Changes to an antibody Fv against a DUF3592 domain-containing protein

The starting design is an antibody Fv, made of a heavy and a light variable domain. It has no reliably predicted position on its target, a DUF3592 domain-containing protein from Chloracidobacterium thermophilum. Every structure and binding outcome here is computed, and none is measured.

Target sequence: MAEVRSQGTLSRWRSWWQRLLGREDPEAARRRWLRQSGRIIEGEVLDIRPAGQGTLVRYRYEVASVEYESFDVVDTAGREYRYWPGQRVSIRYDRRRPSNSILD

Starting design: VH: EVQLVESGGGLVKPGGSLKLSCAASGFTFSKYQMSWVRQSPEKRLEWVAEVGTLPGSTYYPDTLTGRFTISRDNAKNTLYLEMTSLRSEDTAMYYCASQIGPEGYWGQGTLVTVSA VL: DIVMTQSPSSLAVSVGEKVTMSCRSSQSLYYSGSSNNYVAWFQQKPGQSPKMLIYWESKRASGVPDRFTGSGSGTDFTLTISSVQAEDLAVYYCKQARSLGTFGGGTKLEIK

Numbering runs sequentially along each chain and follows no antibody convention. Binder residues are marked heavy or light. Each mutant is built on, and compared with, the best design so far, called the incumbent.

Mutant 1. Introduced into the binder, T to I at heavy position 53 and A to G at light position 97 give a greatly improved predicted affinity. A defined pose now appears, with heavy I53 in CDR-H2 making a backbone hydrogen bond to target E42 and resting against target V89. Isoleucine plausibly suits that valine better than the more polar threonine does. Light G97 in CDR-L3 has no consistent contact but could affect loop shape, so the credit cannot be divided. Both changes are carried forward in the new incumbent.

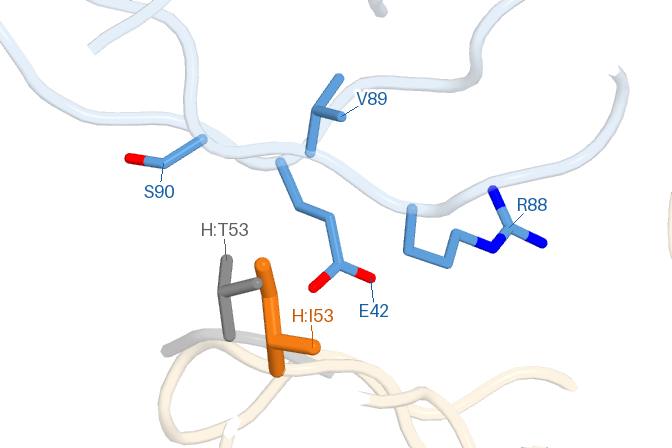
T to I at heavy 53, with the old side chain gray, the new one orange, and target E42, R88, V89 and S90 blue. Each close-up shows one of several predicted models, with close polar atoms joined by dashes; the description keeps to bonds found in a majority of the models.

Mutant 2. This binder carries Y to F at light position 31 and N to K at light position 36, and is predicted to underperform the incumbent in binding. Both sit in CDR-L1. Light 31 lies against target L46 with or without its hydroxyl, while light 36 loses a faint contact with target D47, and the lysine forms no salt bridge in its place. Light S99 also loses its hydrogen bond to target R88. The incumbent stands.

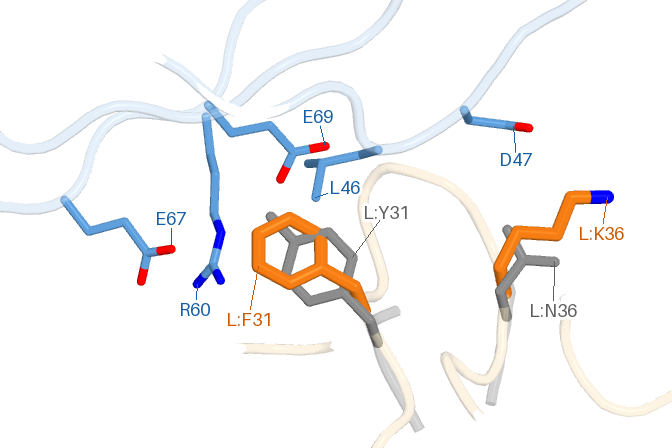
Y to F at light 31 and N to K at light 36, with target L46, D47, R60, E67 and E69.

Mutant 3. After F to I at heavy position 29 and N to K at light position 36, the modelled interface is much less stable. Heavy 29 in CDR-H1 has no lasting target contact in either form, and light 36 merely grazes target I48 instead of D47. Target W84 loses heavy Y32 and gains heavy P102. The phenylalanine may support CDR-H1 from within, though its effect is not isolated. Both changes are dropped.

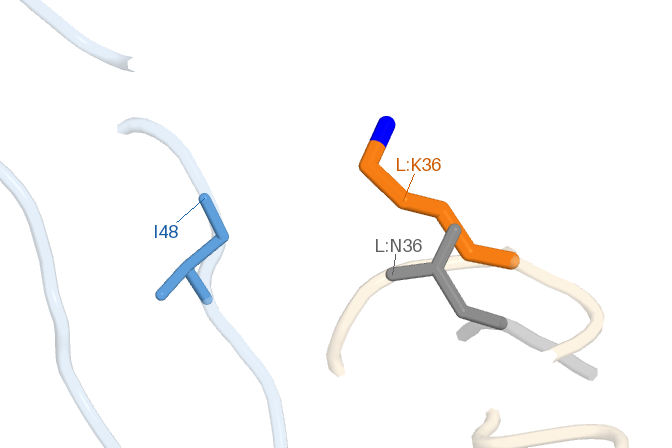
N to K at light 36 with target I48, the old binder overlaid on the new pose.

Mutant 4. One would expect the mutant with L to W at heavy position 54 and Y to L at light position 38 to bind far more weakly than the incumbent. Heavy L54 nestles among target I40, I41, E42 and S90, with a backbone hydrogen bond to E42, and light Y38 meets target L46. The mutant has no dependable pose. Tryptophan may be too bulky for the first site, or leucine too short for the second. Neither is kept.

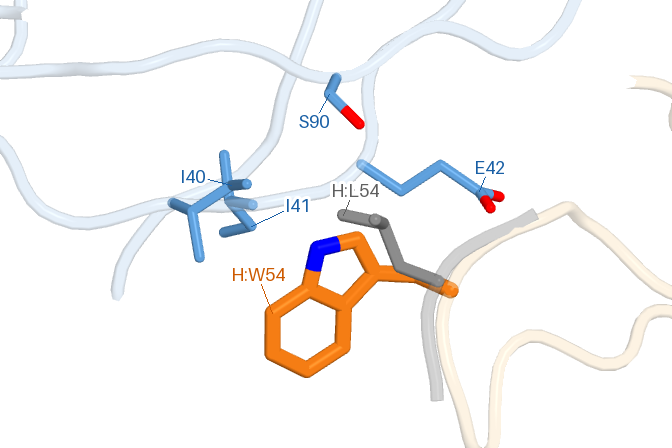
L to W at heavy 54, with target I40, I41, E42 and S90.

Mutant 5. With S to Q at heavy position 57 and S to I at light position 99, predicted affinity decreases sharply. Heavy 57 stays against target E42. Light 99 in CDR-L3 trades its hydrogen bond to target R88 for packing against target R60, and a nonpolar side chain probably suits these arginines less well than a hydroxyl. A new backbone hydrogen bond from light G33 to target R49 and contact between light W56 and target W84 do not compensate. The incumbent remains.

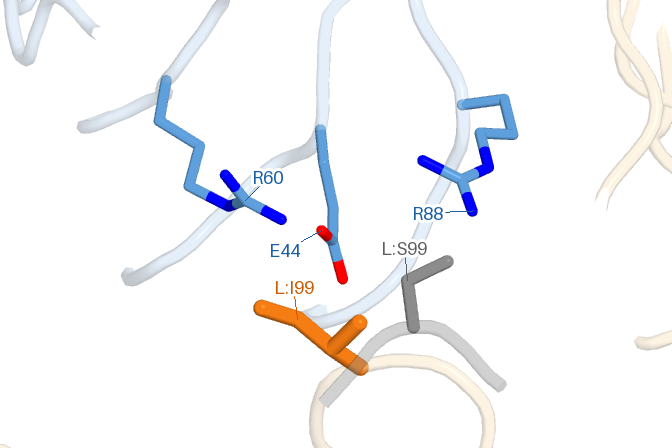
S to I at light 99, with target E44, R60 and R88.

Mutant 6. With Y to R at heavy position 32 and E to Y at heavy position 50, modelled engagement with the target fades markedly. Heavy 32 leaves target W84, and the salt bridge from heavy E50 to target R88 becomes a glancing touch by tyrosine. Heavy Y59 also loses its hydrogen bond to target E42 and its packing against R88. Losing a charge pair and an aromatic contact plausibly outweighs new contacts from heavy S57, I100 and P102. The mutant is set aside.

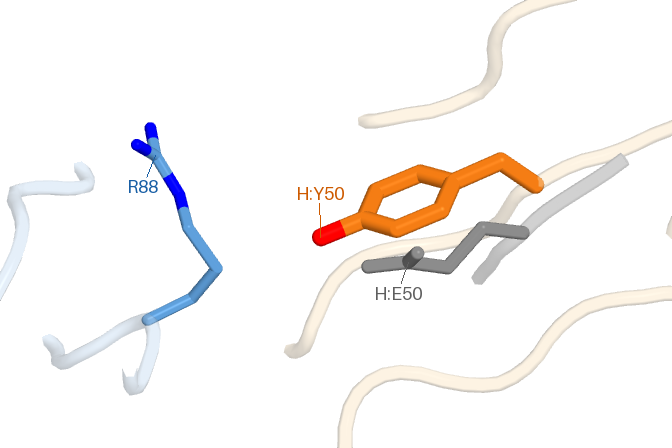
E to Y at heavy 50 with target R88, the old binder overlaid on the new pose.

Mutant 7. Introduced together, L to G at heavy position 54 and Y to I at light position 31 give a severely compromised predicted affinity. No clear pose remains. Glycine removes the side chain that covers target I40 and I41 and may loosen CDR-H2, while isoleucine replaces the ring lying on target L46. With both a larger and a smaller residue faring poorly, leucine looks well sized for heavy 54, although each came with a second change. The incumbent holds.

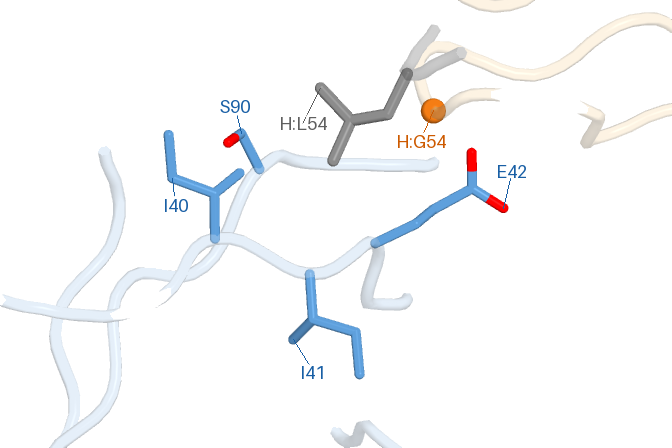
L to G at heavy 54, with target I40, I41, E42 and S90.

Mutant 8. Here the binder carries Y to N at heavy position 59 and N to K at light position 36, and falls far short of the incumbent in predicted binding. It cannot be placed with confidence. In the incumbent, heavy Y59 in CDR-H2 hydrogen bonds to target E42 and lies against both E42 and R88, a span that asparagine is probably too short to cover. The light lysine, which replaces a marginal contact with target D47, also appears in mutants 2 and 3 and may contribute. Neither change is retained.

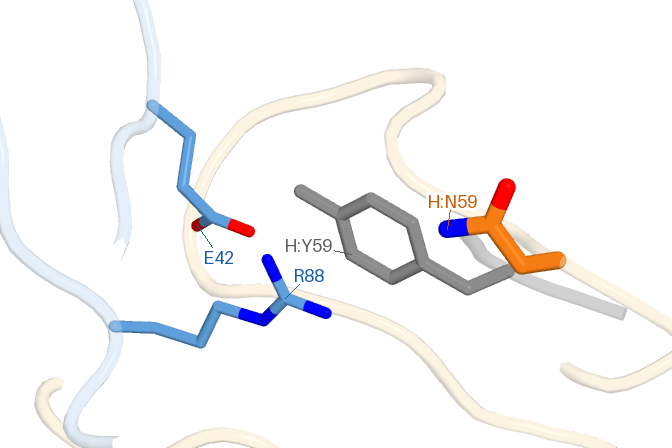
Y to N at heavy 59 with target E42 and R88, the mutant overlaid on the earlier pose.

Mutant 9. The interface after Q to Y at heavy position 33 and Y to D at heavy position 59 is predicted to be far less stable. Heavy Q33 in CDR-H1 hydrogen bonds to the backbone of target G86 and R88 and fits against Q87 and R88. A tyrosine is unlikely to reproduce that amide's geometry, and aspartate at heavy 59 could repel target E42. The mutant yields no trustworthy pose to check either idea, and it is discarded.

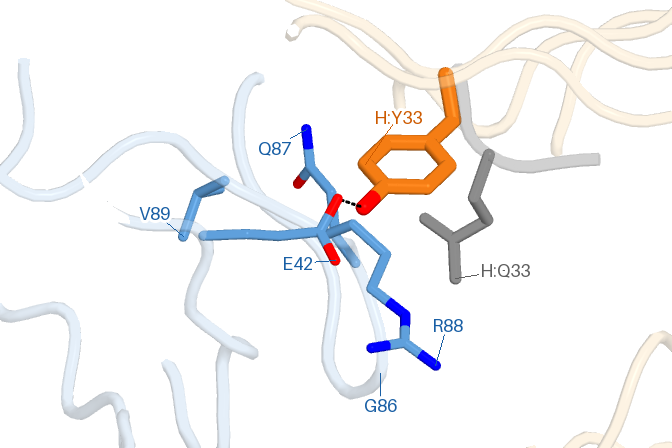
Q to Y at heavy 33, with target E42, G86, Q87, R88 and V89.

Mutant 10. One would expect Y to T at heavy position 32 with S to N at heavy position 57 to weaken binding greatly. Heavy 57 touches target E42 as either residue, but threonine at heavy 32 gives up the tyrosine's contact with target W84. As in mutant 6, this suggests that the tryptophan favors an aromatic neighbor, though a cost from the asparagine cannot be excluded. The incumbent is unchanged.

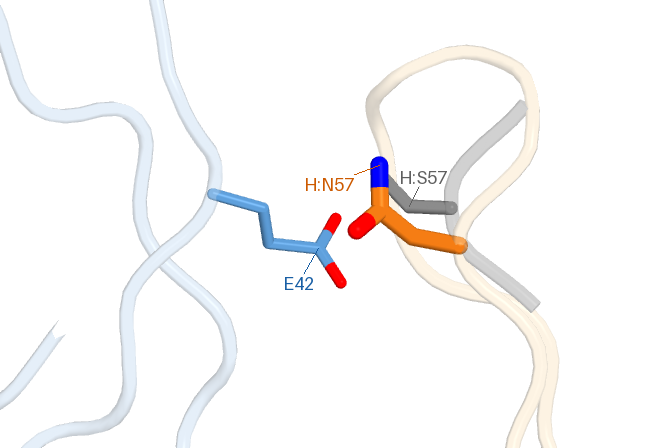
S to N at heavy 57, with target E42.

Mutant 11. Given Q to L at heavy position 33 and I to R at heavy position 53, affinity is expected to drop steeply. The pose becomes uncertain. Leucine's side chain cannot make the hydrogen bonds that heavy Q33 offers the backbone of target G86 and R88. Arginine brings a long, charged group to where heavy I53 meets nonpolar target V89. Either mismatch could account for the result, and both changes are left behind.

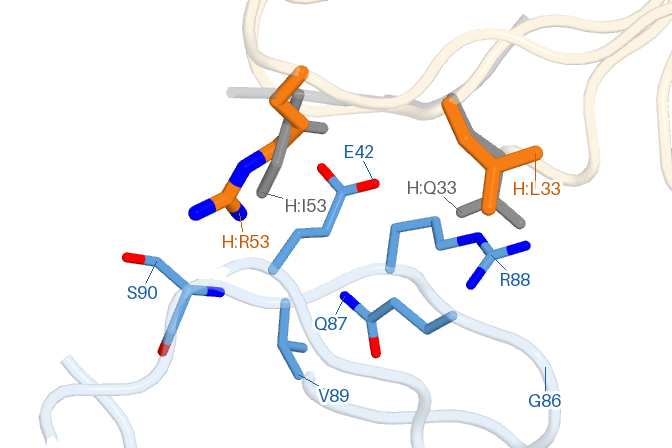
I to R at heavy 53 and Q to L at heavy 33, overlaid on the earlier pose, with target E42, G86, Q87, R88, V89 and S90.

Mutant 12. With Q to W at heavy position 33 and S to Y at light position 34, predicted engagement falls away strongly. No settled pose emerges. Both changes add large rings, one where glutamine bonds to the target backbone and one where serine sits against target D47, so crowding is a reasonable inference. Tyrosine, leucine and tryptophan at heavy 33 all lack the amide, and all accompany a lost pose. The incumbent stays.

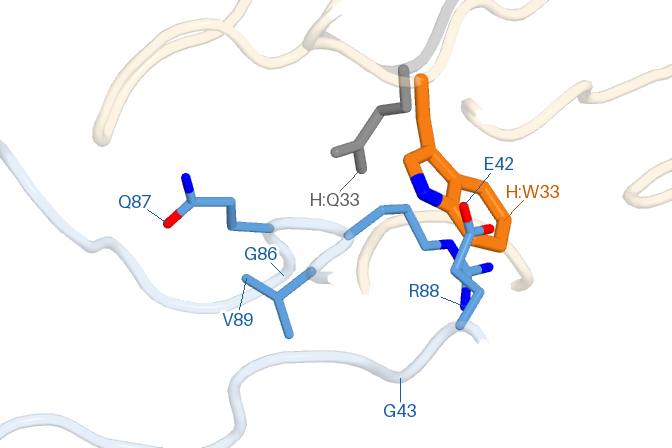
Q to W at heavy 33, overlaid on the earlier pose, with target E42, G43, G86, Q87, R88 and V89.

Mutant 13. Placed in the binder, E to M at heavy position 50 and Y to L at light position 55 give a much poorer computed affinity. The salt bridge from heavy 50 to target R88 disappears, as does the contact of framework residue light 55 with target P85. Hydrogen bonds from heavy Q33 to target G86 and heavy Y59 to target E42 go too, despite gains at heavy I53, heavy S57 and light W56. Together with mutant 6, this hints that the charge pair steadies its neighbors. Neither change survives.

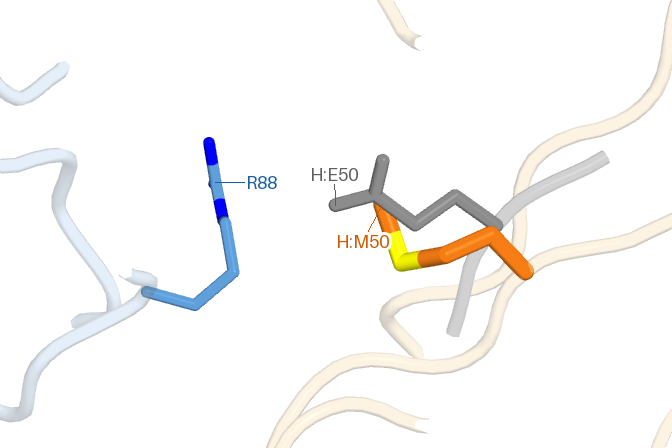
E to M at heavy 50, with target R88.

Mutant 14. This binder, carrying S to L at heavy position 57 and G to M at heavy position 101, is predicted to underperform the incumbent by a wide margin. Heavy S57 sits against target E42, and heavy G101 in CDR-H3 just brushes target W84. The mutant has no reliable placement. Leucine may suit the acidic neighbor poorly, and methionine may crowd the tryptophan or restrict a loop shape that glycine allows. Both are dropped.

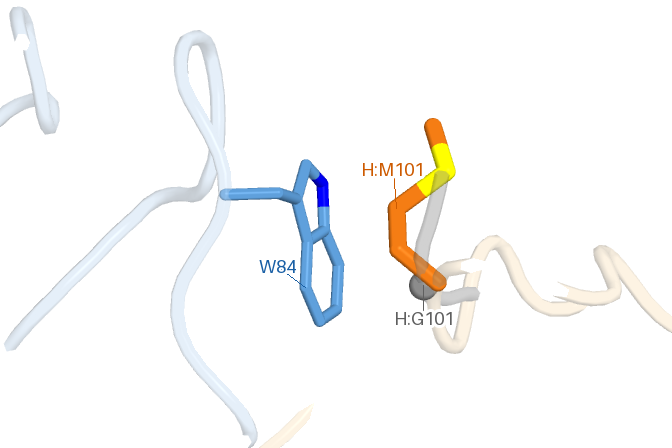
G to M at heavy 101, with target W84.

Mutant 15. After Y to W at heavy position 32 and G to I at heavy position 52, the computed interface is far less stable. The pose is again unresolved. Heavy G52 lies just within reach of target E42 and R88, where a branched side chain may not fit. Tryptophan keeps a ring at the position facing target W84, so either it is too large or the isoleucine masks its effect. The incumbent is retained.

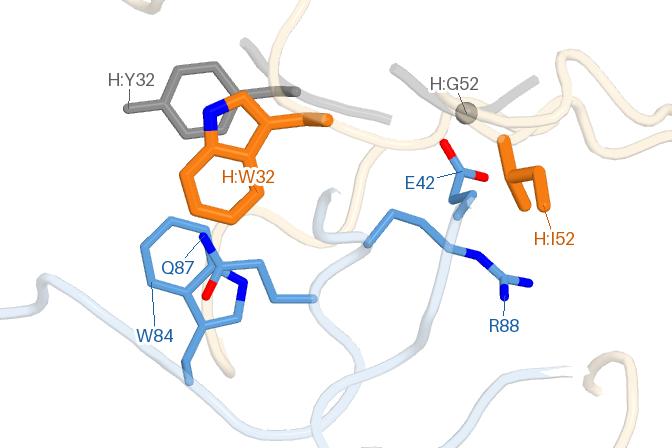
Y to W at heavy 32 and G to I at heavy 52, overlaid on the earlier pose, with target E42, W84, Q87 and R88.

Mutant 16. One would expect the mutant with L to S at light position 29 and Y to F at light position 31 to bind more tightly than the incumbent. Light 29 has no persistent contact either way, but light 31 now reaches target D47 as well as L46. Light Y38 gains packing and a hydrogen bond with target D47, and heavy P102 meets target W84. The same phenylalanine appears in the unsuccessful mutant 2, so its partner change seems to matter, perhaps because serine lets CDR-L1 settle differently. This mutant becomes the incumbent.

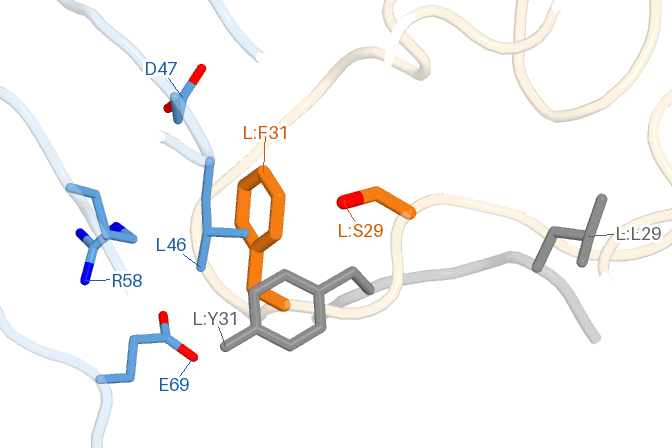
Y to F at light 31 and L to S at light 29, with target L46, D47, R58 and E69.

Mutant 17. With Y to K at heavy position 59 and G to H at light position 97, affinity is predicted to decrease. Heavy K59 still lies against target R88, but loses the hydrogen bond to target E42 and brings a positive charge near target R60 and R88, which probably repel it. Light 97 skims target P85 and G86 as either residue. Also lost are the salt bridge from light R98 to target E44 and the packing of heavy S57 and light S99. The incumbent stands.

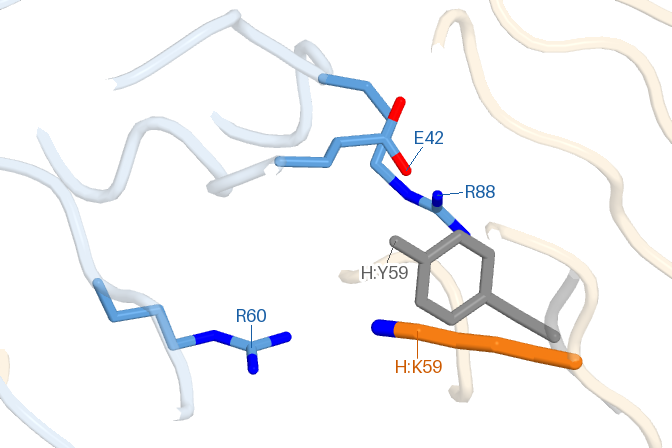
Y to K at heavy 59, with target E42, R60 and R88.

Mutant 18. With I to N at heavy position 53 and S to T at light position 32, modelled engagement fades. Heavy N53 keeps the backbone hydrogen bond to target E42 but no longer rests on V89, consistent with the nonpolar preference suggested by mutant 1. Light 32 loses a slight touch on target R58. A new backbone hydrogen bond from heavy G101 to target W84 does not make up the difference, and neither change is kept.

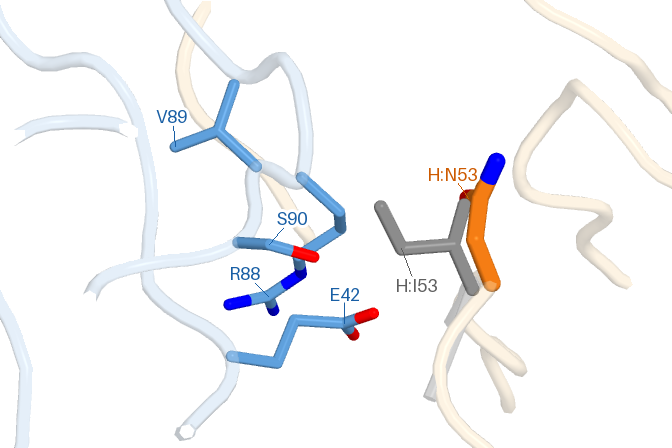
I to N at heavy 53, with target E42, R88, V89 and S90.

The best design overall is mutant 16, which differs from the start by heavy I53 and light S29, F31 and G97. It is predicted to bind far better than the starting design, with moderate confidence in its interface.

Final design: VH: EVQLVESGGGLVKPGGSLKLSCAASGFTFSKYQMSWVRQSPEKRLEWVAEVGILPGSTYYPDTLTGRFTISRDNAKNTLYLEMTSLRSEDTAMYYCASQIGPEGYWGQGTLVTVSA VL: DIVMTQSPSSLAVSVGEKVTMSCRSSQSSYFSGSSNNYVAWFQQKPGQSPKMLIYWESKRASGVPDRFTGSGSGTDFTLTISSVQAEDLAVYYCKQGRSLGTFGGGTKLEIK

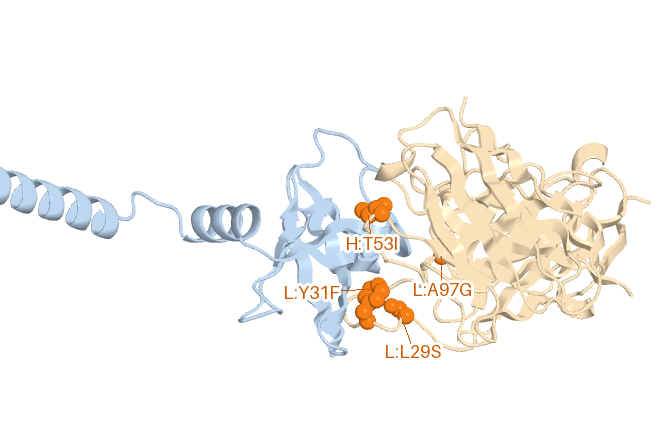
The whole final complex, with the target pale blue, the binder pale orange and side chains that differ from the start as orange spheres.

The predictions favor a binder that holds the target strands around E42 and R88, although all changes came in pairs and single-position preferences are inferences. Target R88 is best served by an acid at heavy 50, the backbone of target G86 and R88 by a glutamine amide at heavy 33, and the span from target E42 to R88 by tyrosine at heavy 59. Medium-sized nonpolar side chains at heavy 53 and 54 cover target V89, I40 and I41 while their backbone bonds to target E42.

Around this core, the predictions favor rings against target Y81, W84 and P85, supplied by heavy Y32 and P102 and light Y38, Y55 and W56. Light F31 and Y38 cover target L46 and D47, light R98 pairs with target E44 despite nearby target R60, and light S99 offers target R88 a hydroxyl. They disfavor neutralizing heavy 50, placing a charge at heavy 59, making heavy 53 polar, and replacing heavy Y32, Q33 or L54 with the residues tried. Added bulk at heavy G52, S57 or G101, or at light S34 or S99, also accompanies weaker predicted binding.